Biochemist: The target is a YopX protein domain-containing protein: MTFDDGIVKIYRKVNEAGKGELPKPALSFKSWHYFSYGILGYGRFYEAKKLDEQLEDVINIERNRQIHIGDIVVLEDGTQCSINTIKHLNDEDGIGYTELALGHINEQFDFKD

The starting design is a 73-residue minibinder: GLSFYRVRATAKDDAVVRRASPFMRGFMRPGRGEIKYRFKAATEEEALAYARDNVRKNGVSLSDFDVVVRRLN

A model of the two together, with the target as the first chain:
């Protein structure tokens, strides 16, 4: 498996609200990775999207156990995505990778950094 | 319905890359100055319009980028 579809950036949500203020979420940079798009971007993706409008895409990166549900994924066009699932898998040659199923979010967070 | 389009926006030369926003530069590969993504659209025209707007939002001229879209299905 190769990771030649681009770069993806991972952000952690942090609260920038002061004491006694309403929560003010922002994105703090965590890491970046080369990625490849998963197969779900063909016919099966359309069927799943019809049933689950929150699914945006599926991407693969080199195995990484530091990314968690609740992190925000930013694609090369600037789209911010939630993470629906994280799977740590091996390809046919035994190469470890992490699959991220990306979900739609209706709001856009400010970047802290 | 909607189809996936593969978008590729490539800077025409290295000077364009240096003028691009810090955000856009954070995604560019060394030596090529390009970004790639998938976009869901009803038509090729809509996908191309999105791609061109994306370049413009990053503070660079459309004439400095080659923007190509291709339907994936």
């Amino acid at each position: 498996m190769t990771f030649d579809d681009g770069i993806v950036k991972i952000y952690r949500k942090v609260n920038e609200a002061g004491k006694g203020e309403l929560p003010k979420p922002a994105l703090s940079f965590k890491s970046w990775h080369y990625f490849s798009y998963g197969i779900l971007g063909y016919g099966r993706f359309y069927e799943a999207k019809k049933l689950d409008e929150q699914l945006e895409d599926v991407i693969n990166i080199e195995r990484n156990r530091q990314i968690h549900i609740g992190d925000i994924v930013v694609l090369e066009d600037g789209t911010q995505c939630s993470i629906n699932t994280i799977k740590h898998l091996n390809d046919e040659d035994g190469i470890g990778y992490t699959e991220l199923a990306l979900g739609h979010i209706n709001e856009q967070f400010d970047f802290k950094d | 319905g909607l189809s996936f389009y593969r978008v590729r926006a490539t800077a025409k030369d290295d000077a364009v890359v240096r003028r691009a926003s810090p955000f856009m530069r954070g995604f560019m590969r060394p030596g090529r100055g390009e970004i790639k993504y998938r976009f869901k659209a009803a038509t090729e025209e809509e996908a191309l319009a999105y791609a061109r707007d994306n370049v413009r939002k990053n503070g660079v001229s459309l004439s400095d980028f080659d923007v190509v879209v291709r339907r994936l299905n």

Where does it sit?

Structural biologist: Mainly on strands and loops, where the target's hydrophobic I7, V74 and F111 lie alongside its acidic D4, D5, D57, E76 and D77. All structures and outcomes here are computed, not measured.

Biochemist: The first step is F4R, D14A, V17I and N54E. Binder F4 rests on target G41, F45 and Y46, and binder N54 hydrogen-bonds to target D77's backbone; the others lack steady contacts. Would predicted binding get stronger?

Structural biologist: No, it would weaken sharply, leaving no reliable pose. Losing aromatic packing or placing an acid beside target D77 could hurt, but the effects are inseparable.

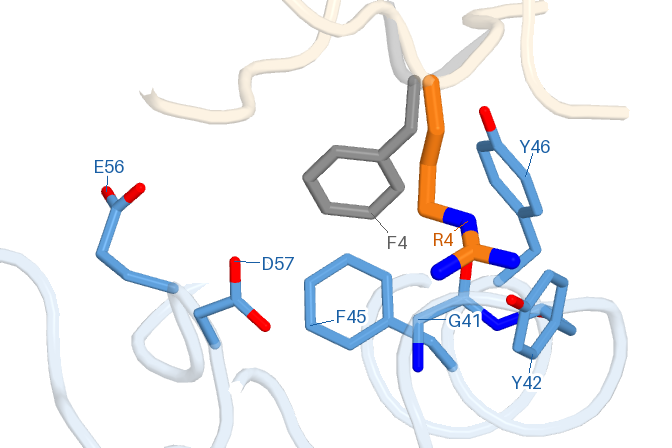
F4R is overlaid on the earlier pose, old side chain gray and new orange, with target residues including G41, F45 and Y46 blue. Throughout, dashed lines are the polar contacts of just the one model drawn; the text follows the consensus of the predictions, so the two can differ.

Biochemist: Binder R18, in the first helix, has no steady target contact. Is R18E expected to enhance or reduce affinity?

Structural biologist: Expected to reduce it greatly, with the binder's placement uncertain. Contacts don't explain this, though reversing the charge may be unfavorable against an acidic site.

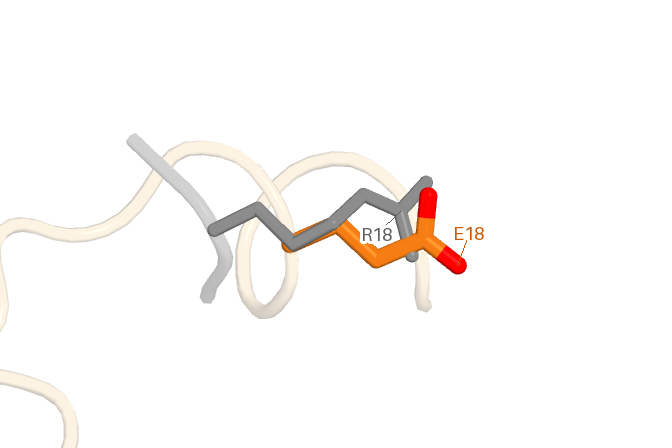
R18E is overlaid on the earlier pose, with no target residue close enough to draw.

Biochemist: Binder Y37, in the second strand, lies against target D77. Would swapping the running best for the Y37L variant improve our hit?

Structural biologist: No, a large predicted setback, without a dependable pose. Leucine may be a poor substitute for the broad ring.

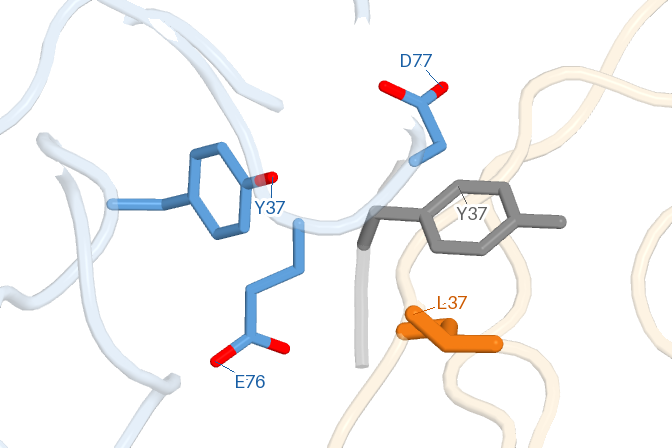
Binder Y37L is shown with the target's Y37, E76 and D77.

Biochemist: Neighboring K36 touches target D5 and hydrogen-bonds to target D4 and E76. If the binder carried K36R, would modelled binding strengthen?

Structural biologist: No, it would weaken greatly, and no clear pose emerges. The charge is conserved, so lysine's shape probably matters.

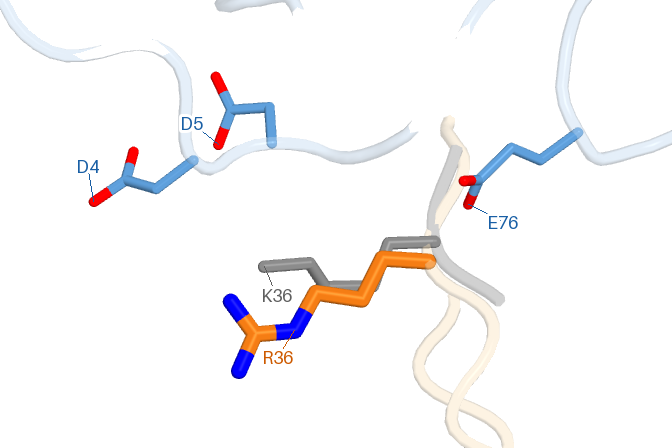
K36R is overlaid on the earlier pose beside target D4, D5 and E76.

Biochemist: Binder R6, in the first strand, forms a salt bridge with target D5. Is R6I expected to raise or lower affinity?

Structural biologist: Expected to raise it greatly, making this the running best. The bridge disappears and the pose shifts. Binder R29 now meets target Y34, while binder Y37 and R38 gain packing and a backbone hydrogen bond, respectively, with target E76. Binder K36, R38 and Y50 lose hydrogen bonds to target E76, Y37 and D77, in that order. Isoleucine makes no steady contact, so the benefit may come from the new seating.

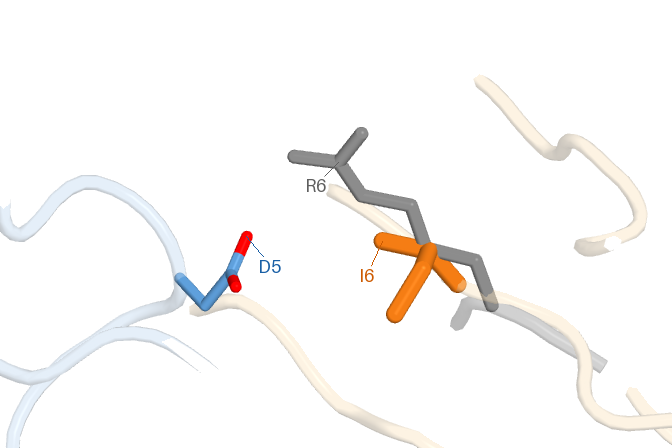
R6I is shown with target D5.

Biochemist: Besides that backbone bond, binder R38 leans on target Y37 and forms a salt bridge with target D57. Would R38L improve on the running best?

Structural biologist: No, a major predicted setback, with no trustworthy pose. Leucine likely lacks the reach and charge that suit target D57.

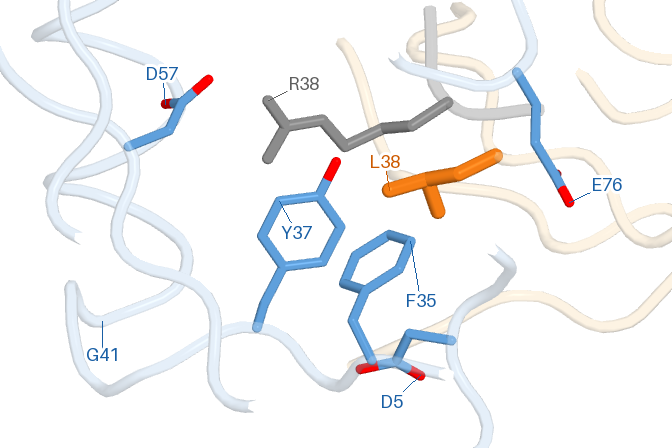
R38L is shown with target residues including Y37, D57 and E76.

Biochemist: Binder R29 touches target Y34 from a loop. With R29W, would predicted binding get stronger?

Structural biologist: No, it would stay about the same, so arginine remains. Tryptophan keeps target Y34 and adds D4, D5 and G6, but that packing may only offset the lost positive charge.

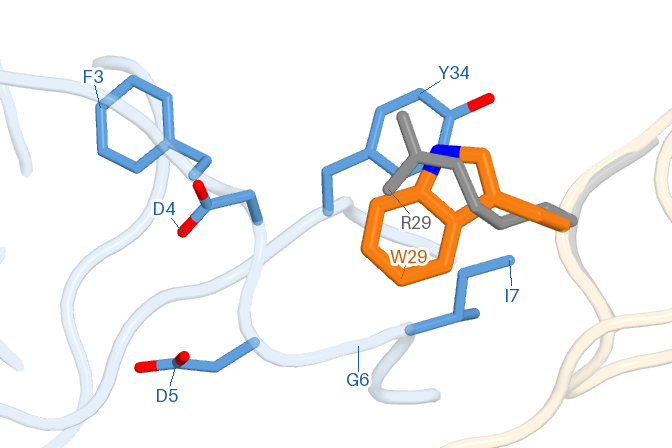
R29W is shown with target residues including D4, D5, G6 and Y34.

Biochemist: Next come I6R, A9L, V17I and K40R. Binder K40 now just grazes target D52, and the rest lack steady contacts. Is the set expected to enhance or reduce affinity?

Structural biologist: Expected to enhance it greatly, and all four carry forward. Binder R6 regains its bridge to target D5, and binder P30 settles against target W32. The other three make no steady contact and might adjust the binder's own fold. No single mutation earns the credit, especially since removing R6 helps in the earlier design.

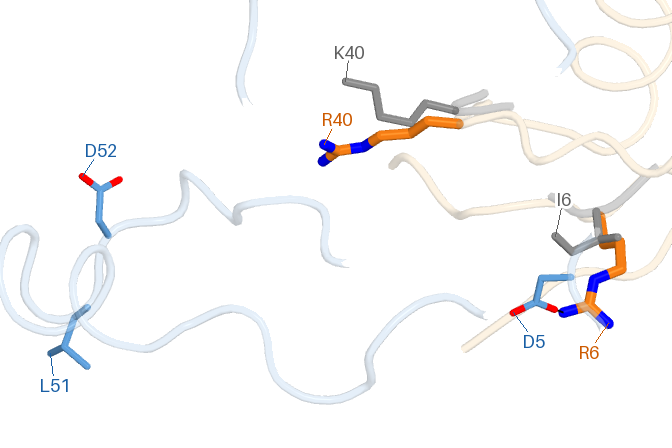
K40R and I6R are shown with target D5, L51 and D52.

Biochemist: Now G26D, M28W, K36I and N54I. Binder G26 brushes target I7 and K9, and M28 brushes I7; binder K36 holds target D4 and D5, and N54 touches D77. Would this variant improve our hit?

Structural biologist: No, a large predicted setback, with the pose unresolved. Losing the lysine or crowding the glycine's position could each contribute.

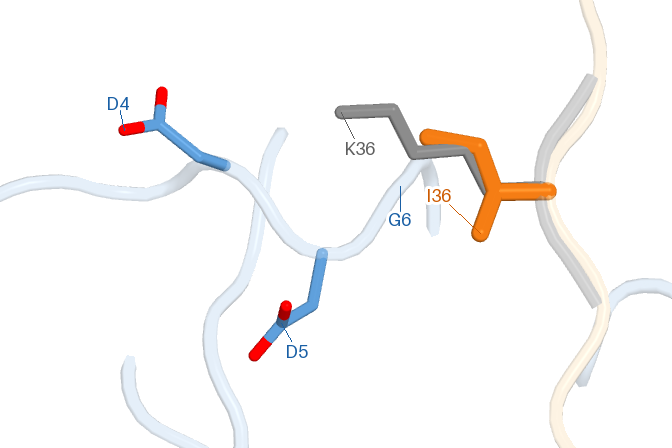
K36I is overlaid on the earlier pose beside target D4, D5 and G6.

Biochemist: Take G26L, K36R, Y37L and D66E. The first two revisit those contacts; binder Y37 covers target E76 and D77, while binder D66 has no steady partner. Would computed binding strengthen?

Structural biologist: No, it would fall steeply, without a reliable pose. K36R and Y37L each hurt the starting design alone, making both plausible causes.

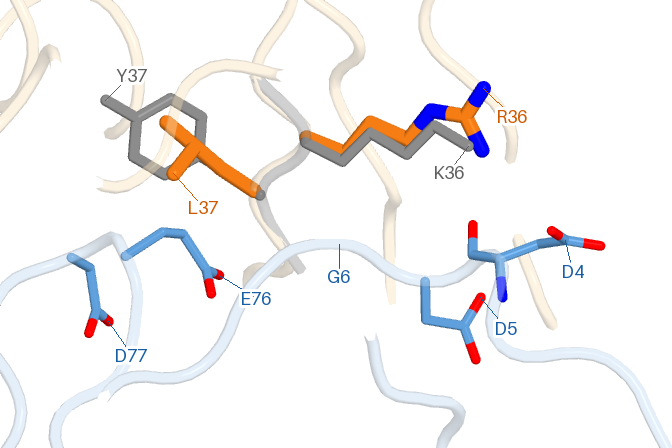
K36R and Y37L are overlaid on the earlier pose near target D4, D5, E76 and D77.

Biochemist: What about R6W, F27I, Y37I and F39D? Binder F27, in the second helix, nestles among target I7, K9, V74, L75 and E76. Binder R6 pairs with target D5, binder Y37 covers E76 and D77, and binder F39 grazes D77. Is affinity expected to rise or fall?

Structural biologist: Expected to fall sharply, with no convincing placement. Three aromatic rings go at once, which may cost both interface packing and fold stability.

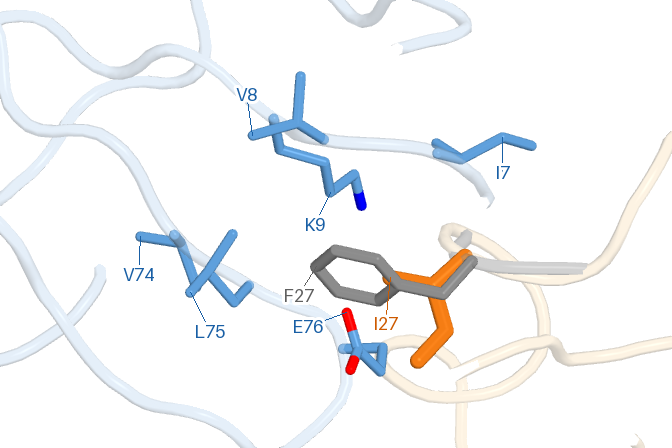
F27I is overlaid on the earlier pose near target I7, K9, V74, L75 and E76.

Biochemist: Another step combines R18E, R29M, K36R and Y37L. Binder R18 still lacks a steady partner; the others meet target Y34, D4 and D5, and E76 and D77, respectively. Would it improve on the running best?

Structural biologist: No, a severe predicted setback, and the pose is uncertain. All but R29M hurt individually in the starting design, so those penalties probably persist.

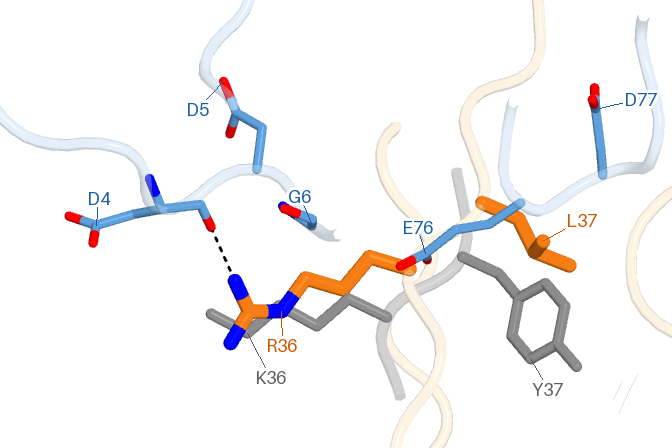
K36R and Y37L are shown with target D4, D5, G6, E76 and D77.

Biochemist: Binder K36 hydrogen-bonds to target D4's backbone and lies along D5. If the running best carried K36R alone, would predicted binding strengthen?

Structural biologist: No, it would weaken greatly. Arginine keeps the hydrogen bond but loses the packing against target D5, suggesting that its broad tip fits less well than slender lysine.

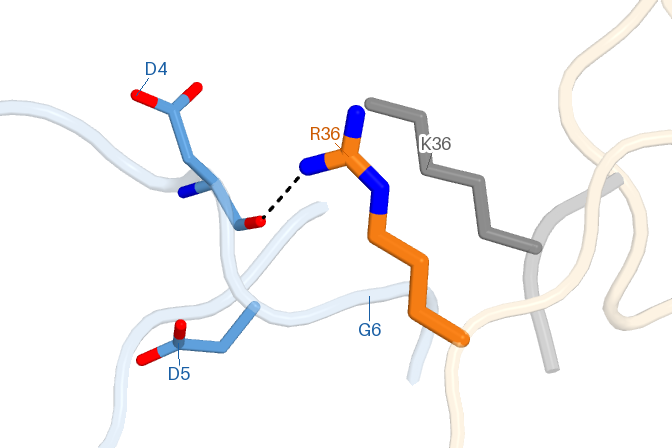
K36R is shown with target D4, D5 and G6.

Biochemist: Consider M24N, G26L, K36R and Y50F. Binder M24 and Y50 have no steady contacts here, while G26 skims target I7 and K9, and K36 engages target D4 and D5. Is the expected effect enhancing or reducing?

Structural biologist: Expected to be strongly reducing, with no clear pose. K36R could suffice, so we learn little about the others.

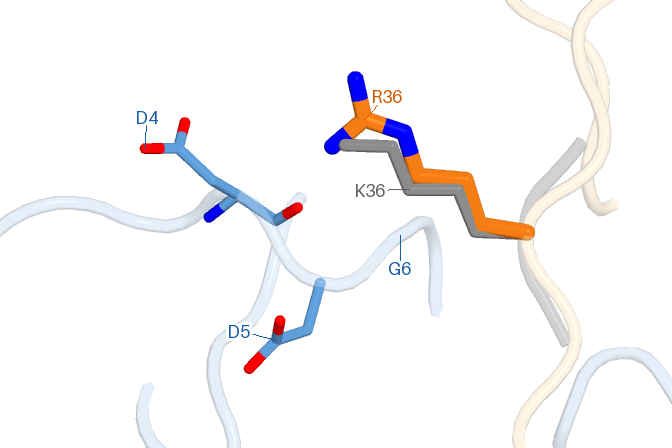
K36R is overlaid on the earlier pose with target D4, D5 and G6.

Biochemist: F4R, D14A, R40K and S63D all change binder positions that currently lack steady contacts. Would that swap improve our hit?

Structural biologist: No, a large predicted setback. The new R4 only brushes target L40. Elsewhere, binder P30 leaves target W32, and binder R38 loses its backbone bond to target E76. The harm appears indirect, and no one mutation can be blamed.

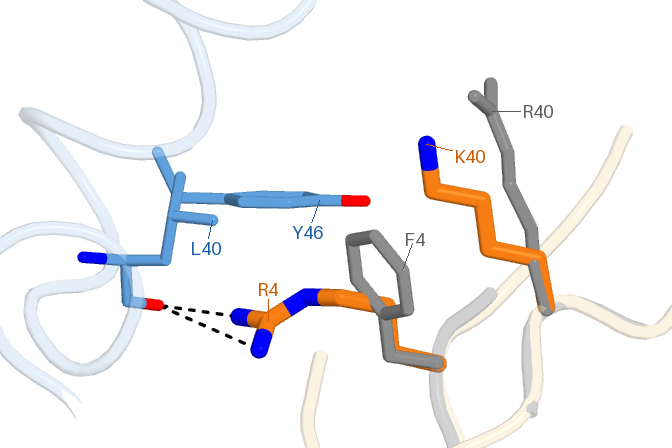
F4R and R40K are shown with target L40 and Y46, the old binder overlaid on the new pose.

Biochemist: Binder Y37 spans target E76 and D77. With Y37L alone in the running best, would modelled binding get stronger?

Structural biologist: No, it would get much weaker. Leucine retains only target E76. Binder R38 also loses its backbone bond there, and binder N54 leaves target D77. The tyrosine probably helps seat its neighbors.

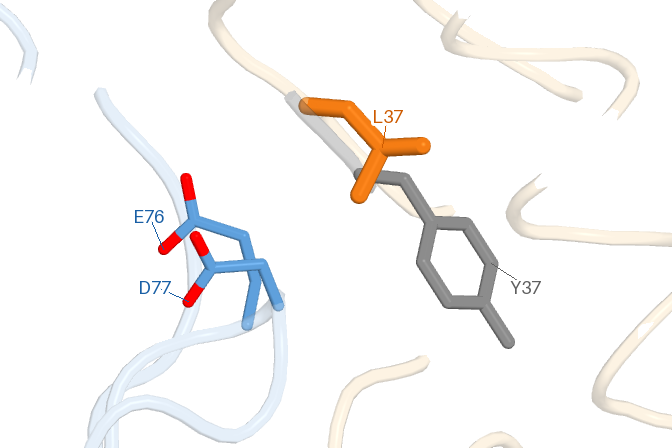
Y37L is shown with target E76 and D77.

Biochemist: Now F23P, F27Y, I35W and Y37I. Binder F23 rests on target V74, G78 and F111, and binder F27 on the patch around target I7 and V74. Binder I35 and Y37 both touch target E76, the latter also D77. Is affinity expected to rise or fall?

Structural biologist: Expected to fall greatly, leaving no dependable pose. Proline removes a ring and may distort the second helix, though any of the four could contribute.

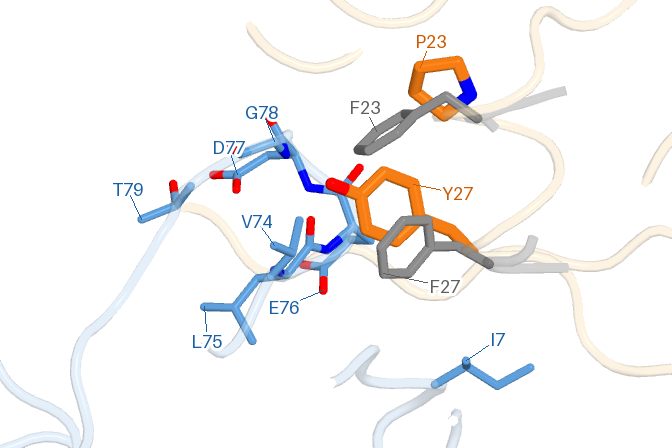
F27Y and F23P are overlaid on the earlier pose near target I7, V74, E76 and G78.

Biochemist: Binder F27 contacts target I7, K9, V74, L75 and E76. Would F27N by itself improve on the running best?

Structural biologist: No, a major predicted setback, with the binder's position unresolved. Small, polar asparagine presumably cannot cover that largely hydrophobic patch.

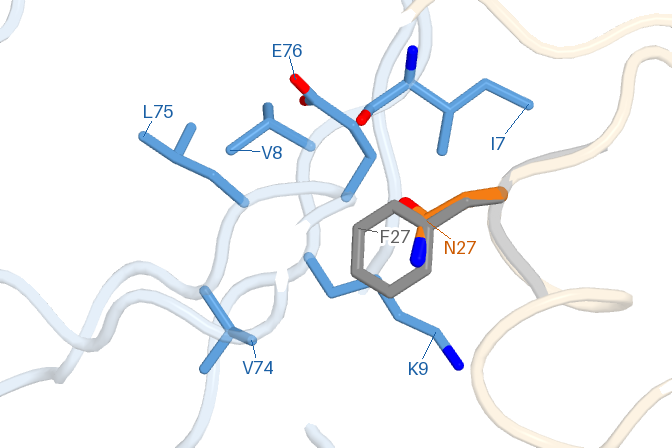
F27N is overlaid on the earlier pose near target I7, K9, V74, L75 and E76.

Biochemist: Which design is best overall?

Structural biologist: The one carrying A9L, V17I and K40R, with R6 restored: GLSFYRVRLTAKDDAVIRRASPFMRGFMRPGRGEIKYRFRAATEEEALAYARDNVRKNGVSLSDFDVVVRRLN

It is predicted to bind far better than the start, with a confidently modelled interface. None of its three changed side chains steadily touches the target, so their contacts don't explain the gain.

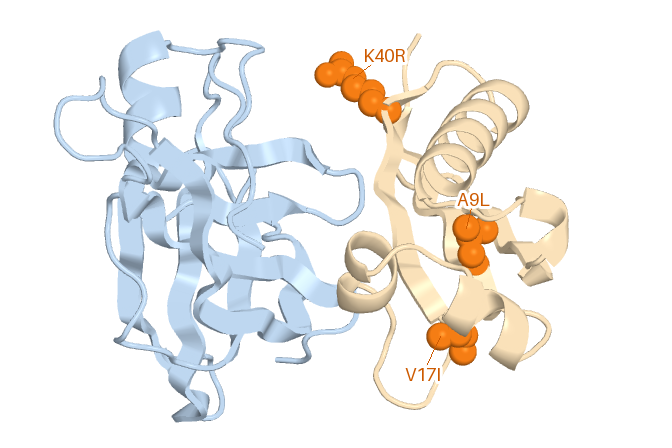
The final complex shows the target in pale blue and the binder in pale orange, with side chains that differ from the start as orange spheres.

Biochemist: So what does this target want from a binder?

Structural biologist: The predictions favor helical phenylalanines at binder positions 23 and 27, covering the target's hydrophobic patch around V74, though only 27 is tested alone. Along the binder's second strand, they favor lysine at 36 against target D4 and D5, tyrosine at 37 across target E76 and D77, and arginine at 38 reaching target D57 and Y37.

The edges look more permissive. Binder position 29 accepts arginine or tryptophan against target Y34, and binder R6's salt bridge is dispensable in at least one background.

The predictions argue against a small polar residue at binder position 27, arginine at 36, leucine at 37 or 38, and glutamate at 18, even though that position makes no steady contact with the target.